Designing a nanobody against a bacterial Knr4/Smi1-like domain-containing protein

Target sequence: MDNFWGENFYNHPELTDEMLEVAEKKLGVKLPAEYVELLKQQNGGYTTNFVFPTDQENSWAEDHVPLNELFGIVTDEAVETAQNILDTEYMTEEWGLPERQVLLSGAGHWWITLDYRNGGEPTVRWLDVESDETFELASSFKAFMSRLVAESEFEQF

Starting nanobody: QWQLVESGGGLVQAGGSLRLSCTASGFTLGYYPNGWYRQTAGNEREWVAFIANKKRKAYADSVKGRFTISRDNAKNTVYLQMNSLKPEDTAVYYCATSRGTQIHRPDAVDYWGQGTPVTVSS

The predicted pose of the binder on its target:
């Protein structure tokens, strides 16, 4: 999808191969190639506001969940940011999230994650700890991205 | 019904400090991003700071190093500690909460407090 990225609000530096290697080592995972390609364009930030259509009512809405930001990779501790996948361990403990997730987006009680629990390529998952709700959104990050709809097109049609 | 109530504003000399509080009722504040905005007469509300948790805080450039946002989940209260105050910090300060992630944008705020005025005299 063209025009995916909005504001780099926290002024994340460009993603380097060194930063990626550090992140994958710390998280103990291989990140999806499609996610890395997006981060090479812009290393996280706000999006131009998308939704992921759902077949089930959820804590966010009857028929979708939001993707208004996608976290990046920031290894420099001097960069203050709320949009860093390297905060996954801290947030997992803070919110009691399941193991082997990588947090891609979220606002406190709800999260969209890469779920590595079944081995191999991760799935994309919705978690909401306030409502004790979780379900799979997509079988892969590529599949997740392919089903996104611009919020403006979804709400008006 | 969800409500946010600010307190702690007032008159202070330049170089002084104030601590603003915002207490939520009807919901658990710590489940959502919370923020502070400020507004001068004739202008739009300006984002000042937000907190999602202890590690996820951000500040407007104009206040970095002088203001600190924090939250006490047991008291359902978010704070703004304002140090080294300047006359240009004079404004009505608003507490804000959003269920979404773009708390730094006023059009994405779901709930506002009533505001607490702060005056910094020279």
């Amino acid at each position: 999808m063209d025009n995916f990225w909005g504001e780099n609000f926290y002024n994340h530096p460009e993603l380097t191969d060194e930063m990626l290697e550090v992140a994958e080592k710390k998280l103990g995972v291989k990140l999806p190639a499609e996610y890395v390609e997006l981060l090479k364009q812009q290393n996280g930030g706000y999006t131009t506001n998308f939704v992921f259509p759902t077949d089930q009512e959820n804590s966010w809405a009857e028929d979708h969940v939001p993707l208004n930001e996608l976290f990046g990779i920031v290894t420099d501790e001097a960069v203050e940011t709320a949009q860093n996948i390297l905060d996954t361990e801290y947030m997992t403990e803070e919110w009691g999230l399941p193991e082997r997730q990588v947090l891609l987006s979220g606002a406190g009680h709800w999260w969209i994650t890469l779920d590595y629990r079944n081995g191999g390529e991760p799935t994309v998952r919705w978690l909401d700890v306030e409502s004790d709700e979780t379900f799979e959104l997509a079988s892969s990050f590529k599949a997740f991205m392919s089903r996104l709809v611009a919020e403006s097109e979804f709400e008006q049609f | 019904q969800w409500q946010l109530v600010e307190s702690g504003g007032g008159l202070v000399q330049a170089g002084g400090s104030l601590r603003l509080s915002c207490t939520a009722s009807g919901f658990t504040l710590g489940y959502y991003p919370n923020g502070w905005y400020r507004q001068t007469a004739g202008n739009e509300r300006e984002w000042v700071a937000f907190i999602a948790n202890k590690k996820r805080k951000a500040y407007a450039d104009s206040v970095k190093g002088r203001f600190t946002i924090s939250r006490d989940n047991a008291k359902n209260t978010v704070y703004l500690q304002m140090n080294s105050l300047k006359p240009e910090d004079t404004a009505v300060y608003y507490c804000a909460t959003s269920r979404g992630t773009q708390i730094h944008r006023p059009d994405a705020v779901d709930y506002w407090g009533q505001g607490t005025p702060v005056t910094v005299s020279s």

The site on this Knr4/Smi1-like protein consists mostly of loops. It offers aromatic side chains (F9, Y46, W60, W110), acidic groups (E7, E69, E130), the small residues G106 and A107, and a helical patch containing D87, Y90 and M91. The nanobody meets it with all three complementarity-determining regions (CDRs) and part of its framework. Numbering is sequential along each chain and follows no antibody scheme.

All structures and binding effects described here are computed rather than measured. Each mutant is made from, and compared with, the best design so far, initially the starting nanobody.

1. R99→F changes a CDR3 arginine that lies against target W60 and hydrogen-bonds to its backbone, while its own backbone bonds to target W110. The mutant is predicted to bind far worse. No reliable model of the complex emerges, but a phenyl ring cannot replace arginine's side-chain hydrogen bond, which may explain the loss.

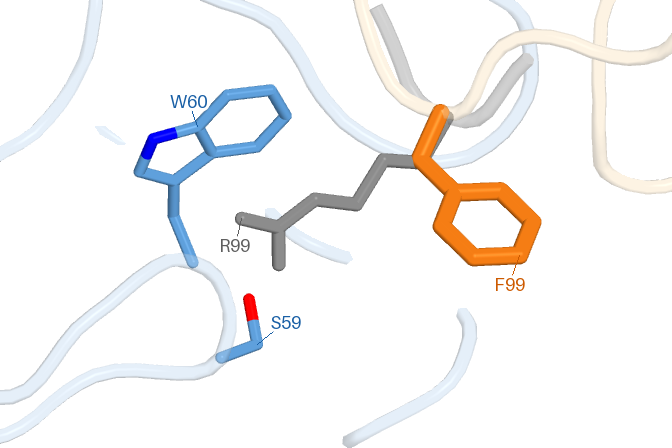
R99→F beside target S59 and W60, with the old side chain gray, the new one orange and target residues blue. Only one of the repeated predictions is pictured each time, with dashes for its possible hydrogen bonds; the text goes by what most predictions agree on, which may be fewer bonds.

2. G100→F + T101→K alters the next CDR3 positions. G100 grazes target W60, A107 and W110. T101 sits among target E69, G106, A107 and W110, hydrogen-bonding to E69 and, through its backbone, to target Y46. The pair is expected to reduce affinity greatly. The new contacts are uncertain, and either larger side chain could crowd the loop.

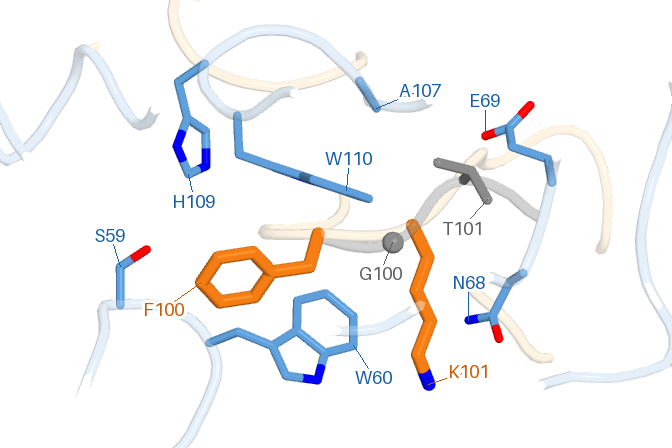
G100→F + T101→K, with target residues including W60, E69, A107 and W110.

3. P33→Q + T101→Y replaces the same threonine and a CDR1 proline that rests on target A107. This mutant is a poorer predicted binder. Its placement is unresolved, although both mutations add bulk near target A107, where room may be limited.

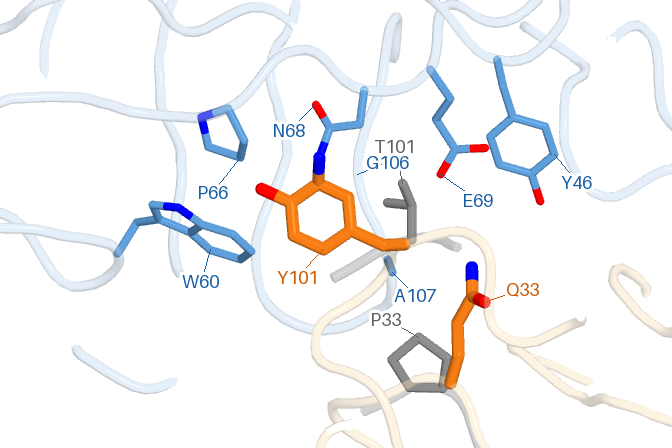
P33→Q + T101→Y, with target residues including Y46, E69, G106 and A107.

4. T101→Y alone changes the residue between target E69 and W110 while keeping the proline. The mutation is predicted to be deleterious. Again there is no dependable bound structure. Tyrosine is sufficient for a loss, perhaps because its ring does not fit, and the effect of P33→Q remains unknown.

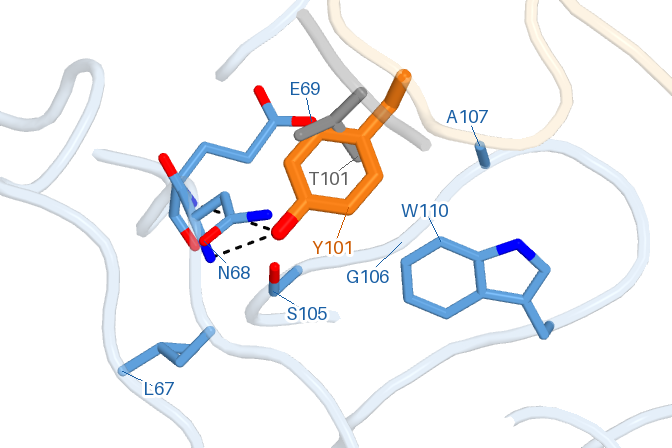
T101→Y amid target residues including E69, G106, A107 and W110.

5. H104→F replaces a CDR3 histidine that contacts target F9 and Y46 and hydrogen-bonds to target E7 and Y46. Predicted binding is much worse. The phenylalanine cannot be placed with confidence. Because it keeps a flat ring but lacks nitrogen, histidine's polar contacts probably matter.

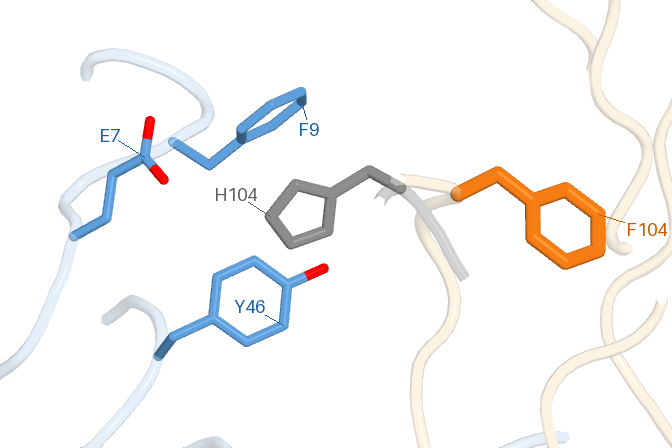
H104→F beside target E7, F9 and Y46.

6. G100→F + H104→M changes the glycine near target W110 and the histidine bonded to target E7. The result is a far poorer predicted binder, with no trustworthy arrangement on the target. Methionine also cannot reproduce histidine's hydrogen bonds, though bulk at position 100 could equally be responsible.

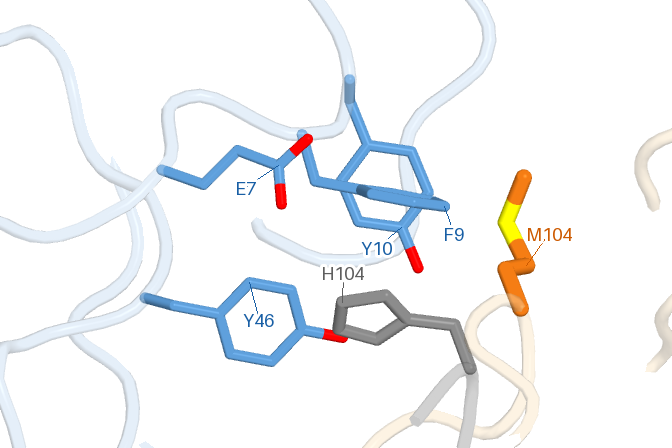
H104→M beside target E7, F9, Y10 and Y46.

7. Y31→T + N53→I spans two loops. In CDR1, Y31 touches target W95, H109 and E130 and shares a backbone hydrogen bond with H109. In CDR2, N53 touches target M91. Together the mutations are expected to reduce affinity. The modelled complex is too uncertain to explain why or to implicate either one.

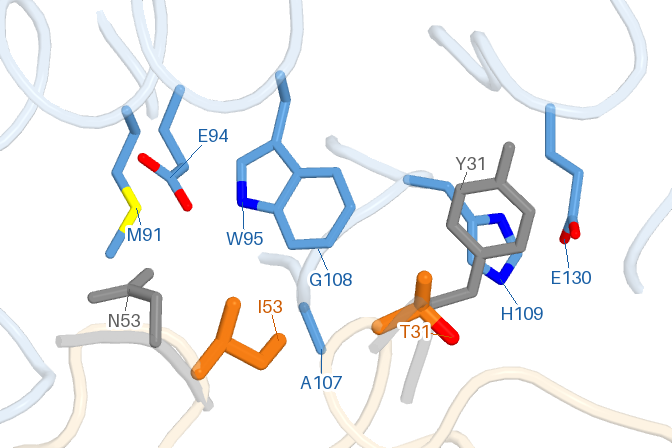
Y31→T + N53→I, with target residues including M91, W95, H109 and E130.

8. K54→R + T101→V exchanges a CDR2 lysine that brushes target Y90 and the threonine bonded to target E69. The combination is predicted to be strongly deleterious, and its contacts cannot be established. Valine matches threonine in size but has a methyl in place of the hydroxyl, which may suit the acidic neighbour less well. The arginine could also contribute.

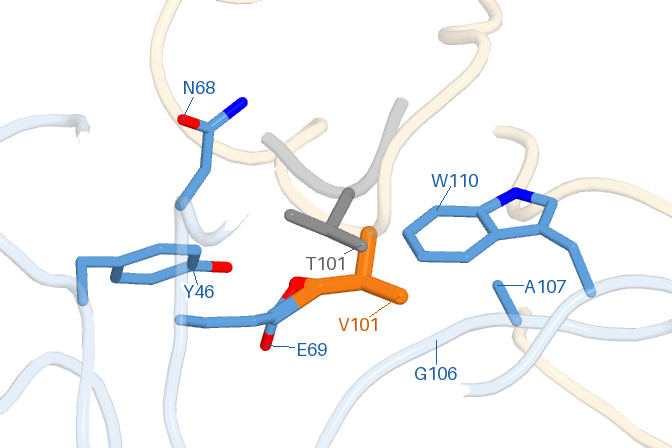
T101→V amid target residues including Y46, E69, A107 and W110.

9. Q102→Y replaces a CDR3 glutamine that leans on target Y46 and hydrogen-bonds to target N49 and the backbone of target N68. The mutant is predicted to bind far worse. No convincing complex is found; the rigid ring may be too large for this position.

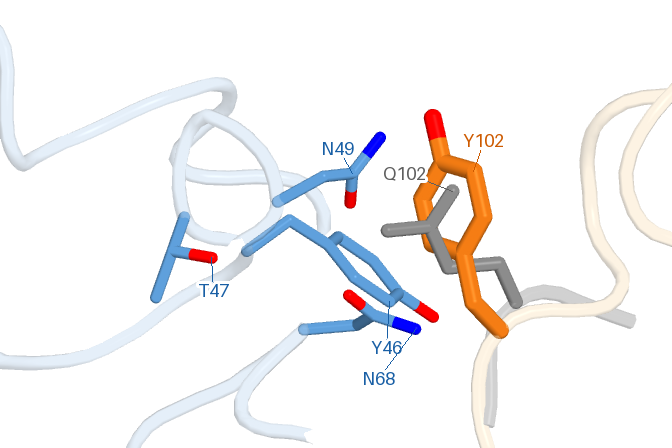
Q102→Y beside target Y46, T47, N49 and N68.

10. A52→V enlarges a CDR2 alanine that has no consistent target contact. This mutant is a better predicted binder and becomes the best design so far. V52 reaches target A107, while nanobody T101 loses contact with target G106. The two added methyl groups probably fill a small gap beside a nonpolar side chain.

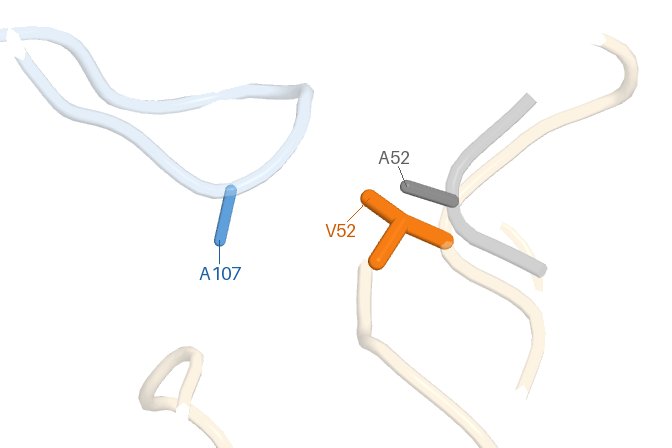
A52→V beside target A107.

11. N53→D + Q102→G is made with V52 in place. Here N53 touches target M91, and Q102 lies against target Y46 and N68 and bonds to target N49. The pair is expected to enhance affinity greatly, and both mutations are carried forward. D53 still touches target M91, now joined by nanobody K55, whereas G102 only skims target Y46. Nanobody T101 loses both its hydrogen bonds, so the contacts alone do not explain the gain. Glycine may relieve strain in CDR3, or aspartate may help position nearby basic side chains, but neither mutation is tested alone.

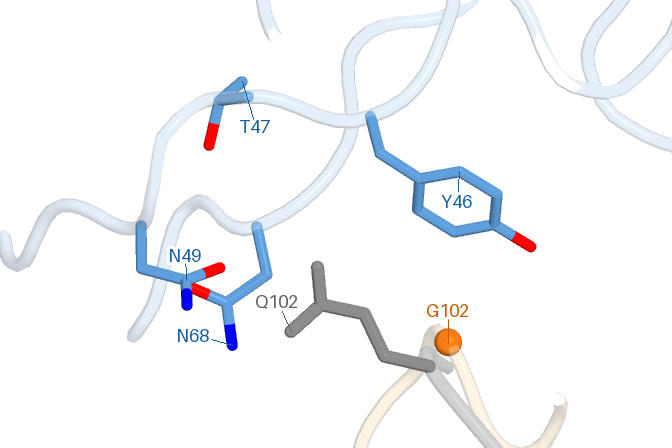
Q102→G beside target Y46, T47, N49 and N68.

12. K54→E reverses the charge of the lysine that lightly touches target Y90. The mutation is predicted to be neutral and is not kept. E54 makes the same marginal contact, suggesting that charge matters little at this edge of the interface.

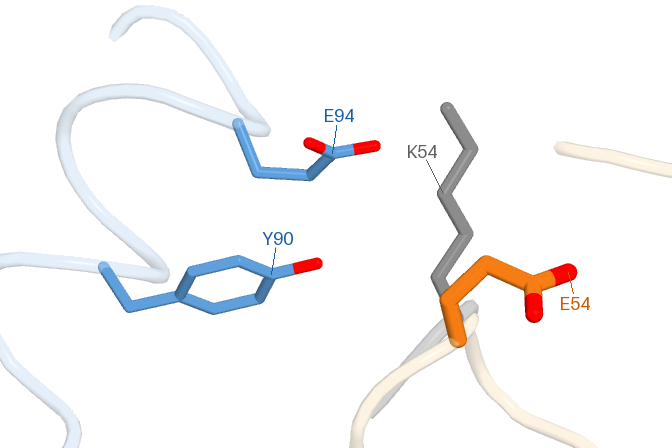
K54→E beside target Y90 and E94.

13. Y31→S removes the ring lying against target W95, H109 and E130. Predicted binding is about the same, so the best design so far keeps its tyrosine. S31 hydrogen-bonds to target E130, which may offset the lost packing. A missing ring alone is therefore unlikely to explain mutant 7.

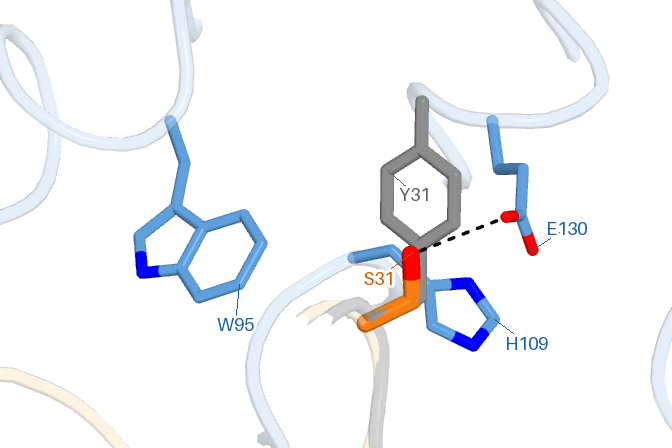
Y31→S beside target W95, H109 and E130.

14. Y32→G + T101→V changes a CDR1 tyrosine that contacts target H109 and bonds to target E130, along with the threonine now resting on target E69, A107 and W110. The mutant is a much poorer predicted binder. G32 scarcely reaches target A107, and nanobody P33 loses its contact there, although Y31 gains a backbone hydrogen bond to target H109. V101 retains threonine's packing and adds target G106. Loss of the tyrosine is a plausible cause, but valine also appears in mutant 8 and may share responsibility.

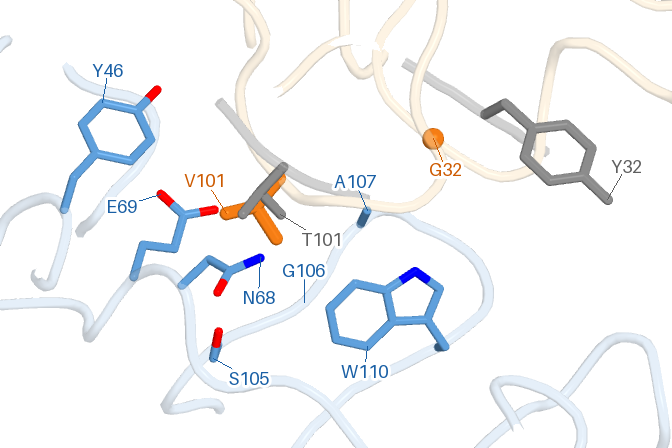
Y32→G + T101→V, with target residues including E69, G106, A107 and W110.

15. R56→S + H104→F replaces a CDR2 arginine that contacts target A82 and M91 and bonds to the backbone of target G106, plus the histidine held by target E7, F9 and Y46. A large reduction in affinity is expected. The bound geometry is unclear. H104→F was already strongly deleterious in the prediction for mutant 5, so this says little about R56.

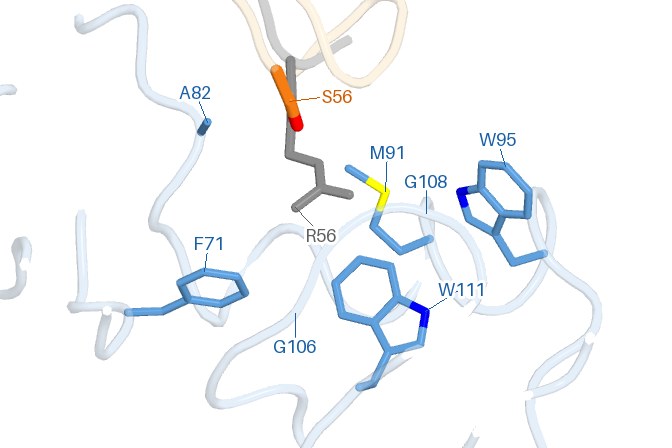
R56→S, with target residues including F71, A82, M91 and G106.

16. S98→A removes the hydroxyl from a CDR3 serine with no persistent target contact. The mutant is predicted to bind about equally well and is not retained. A98 likewise makes no steady contact, which probably explains the lack of effect.

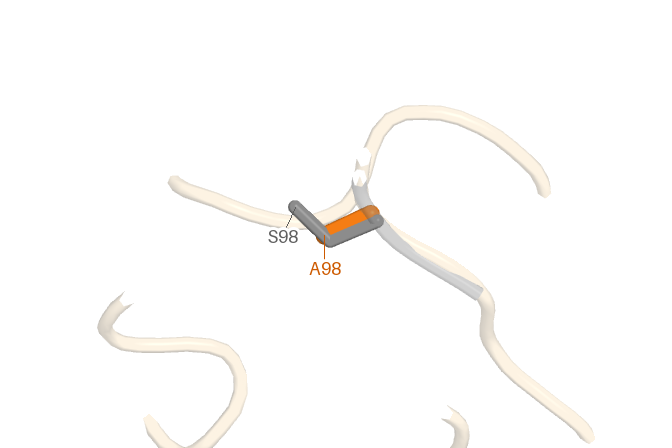
S98→A, with no target residue close enough to be drawn.

The best design overall is mutant 11, carrying A52→V + N53→D + Q102→G. It is predicted to bind far better than the starting nanobody, with moderate confidence in its modelled interface.

Final sequence: QWQLVESGGGLVQAGGSLRLSCTASGFTLGYYPNGWYRQTAGNEREWVAFIVDKKRKAYADSVKGRFTISRDNAKNTVYLQMNSLKPEDTAVYYCATSRGTGIHRPDAVDYWGQGTPVTVSS

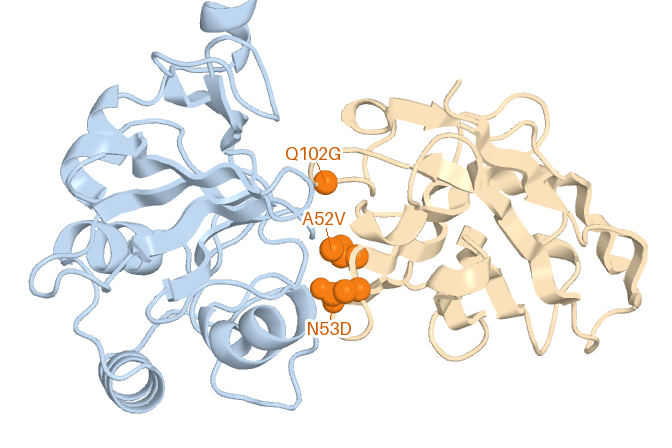
The final complex, with the target pale blue, the nanobody pale orange and side chains that differ from the start as orange spheres.

For this target, the predictions favor a CDR3 that combines packing with hydrogen bonding: arginine at 99 against target W60, and histidine at 104 against target E7, F9 and Y46. They also favor a small hydrophobic valine at 52 facing target A107, and aspartate at 53 together with glycine at 102. In the final model, nanobody Y32 bonds to target E130, K55 forms a salt bridge with target D87, R56 bonds to the target backbone, and framework W47 and F50 cover target F9, although their individual contributions are untested. Positions 31, 54 and 98 tolerate serine, glutamate and alanine, respectively. The predictions disfavor phenylalanine at 99 or 104 and tyrosine at 101 or 102. Compact G100 and T101 are best retained, since every mutant that alters them, usually alongside another mutation, is predicted to bind worse.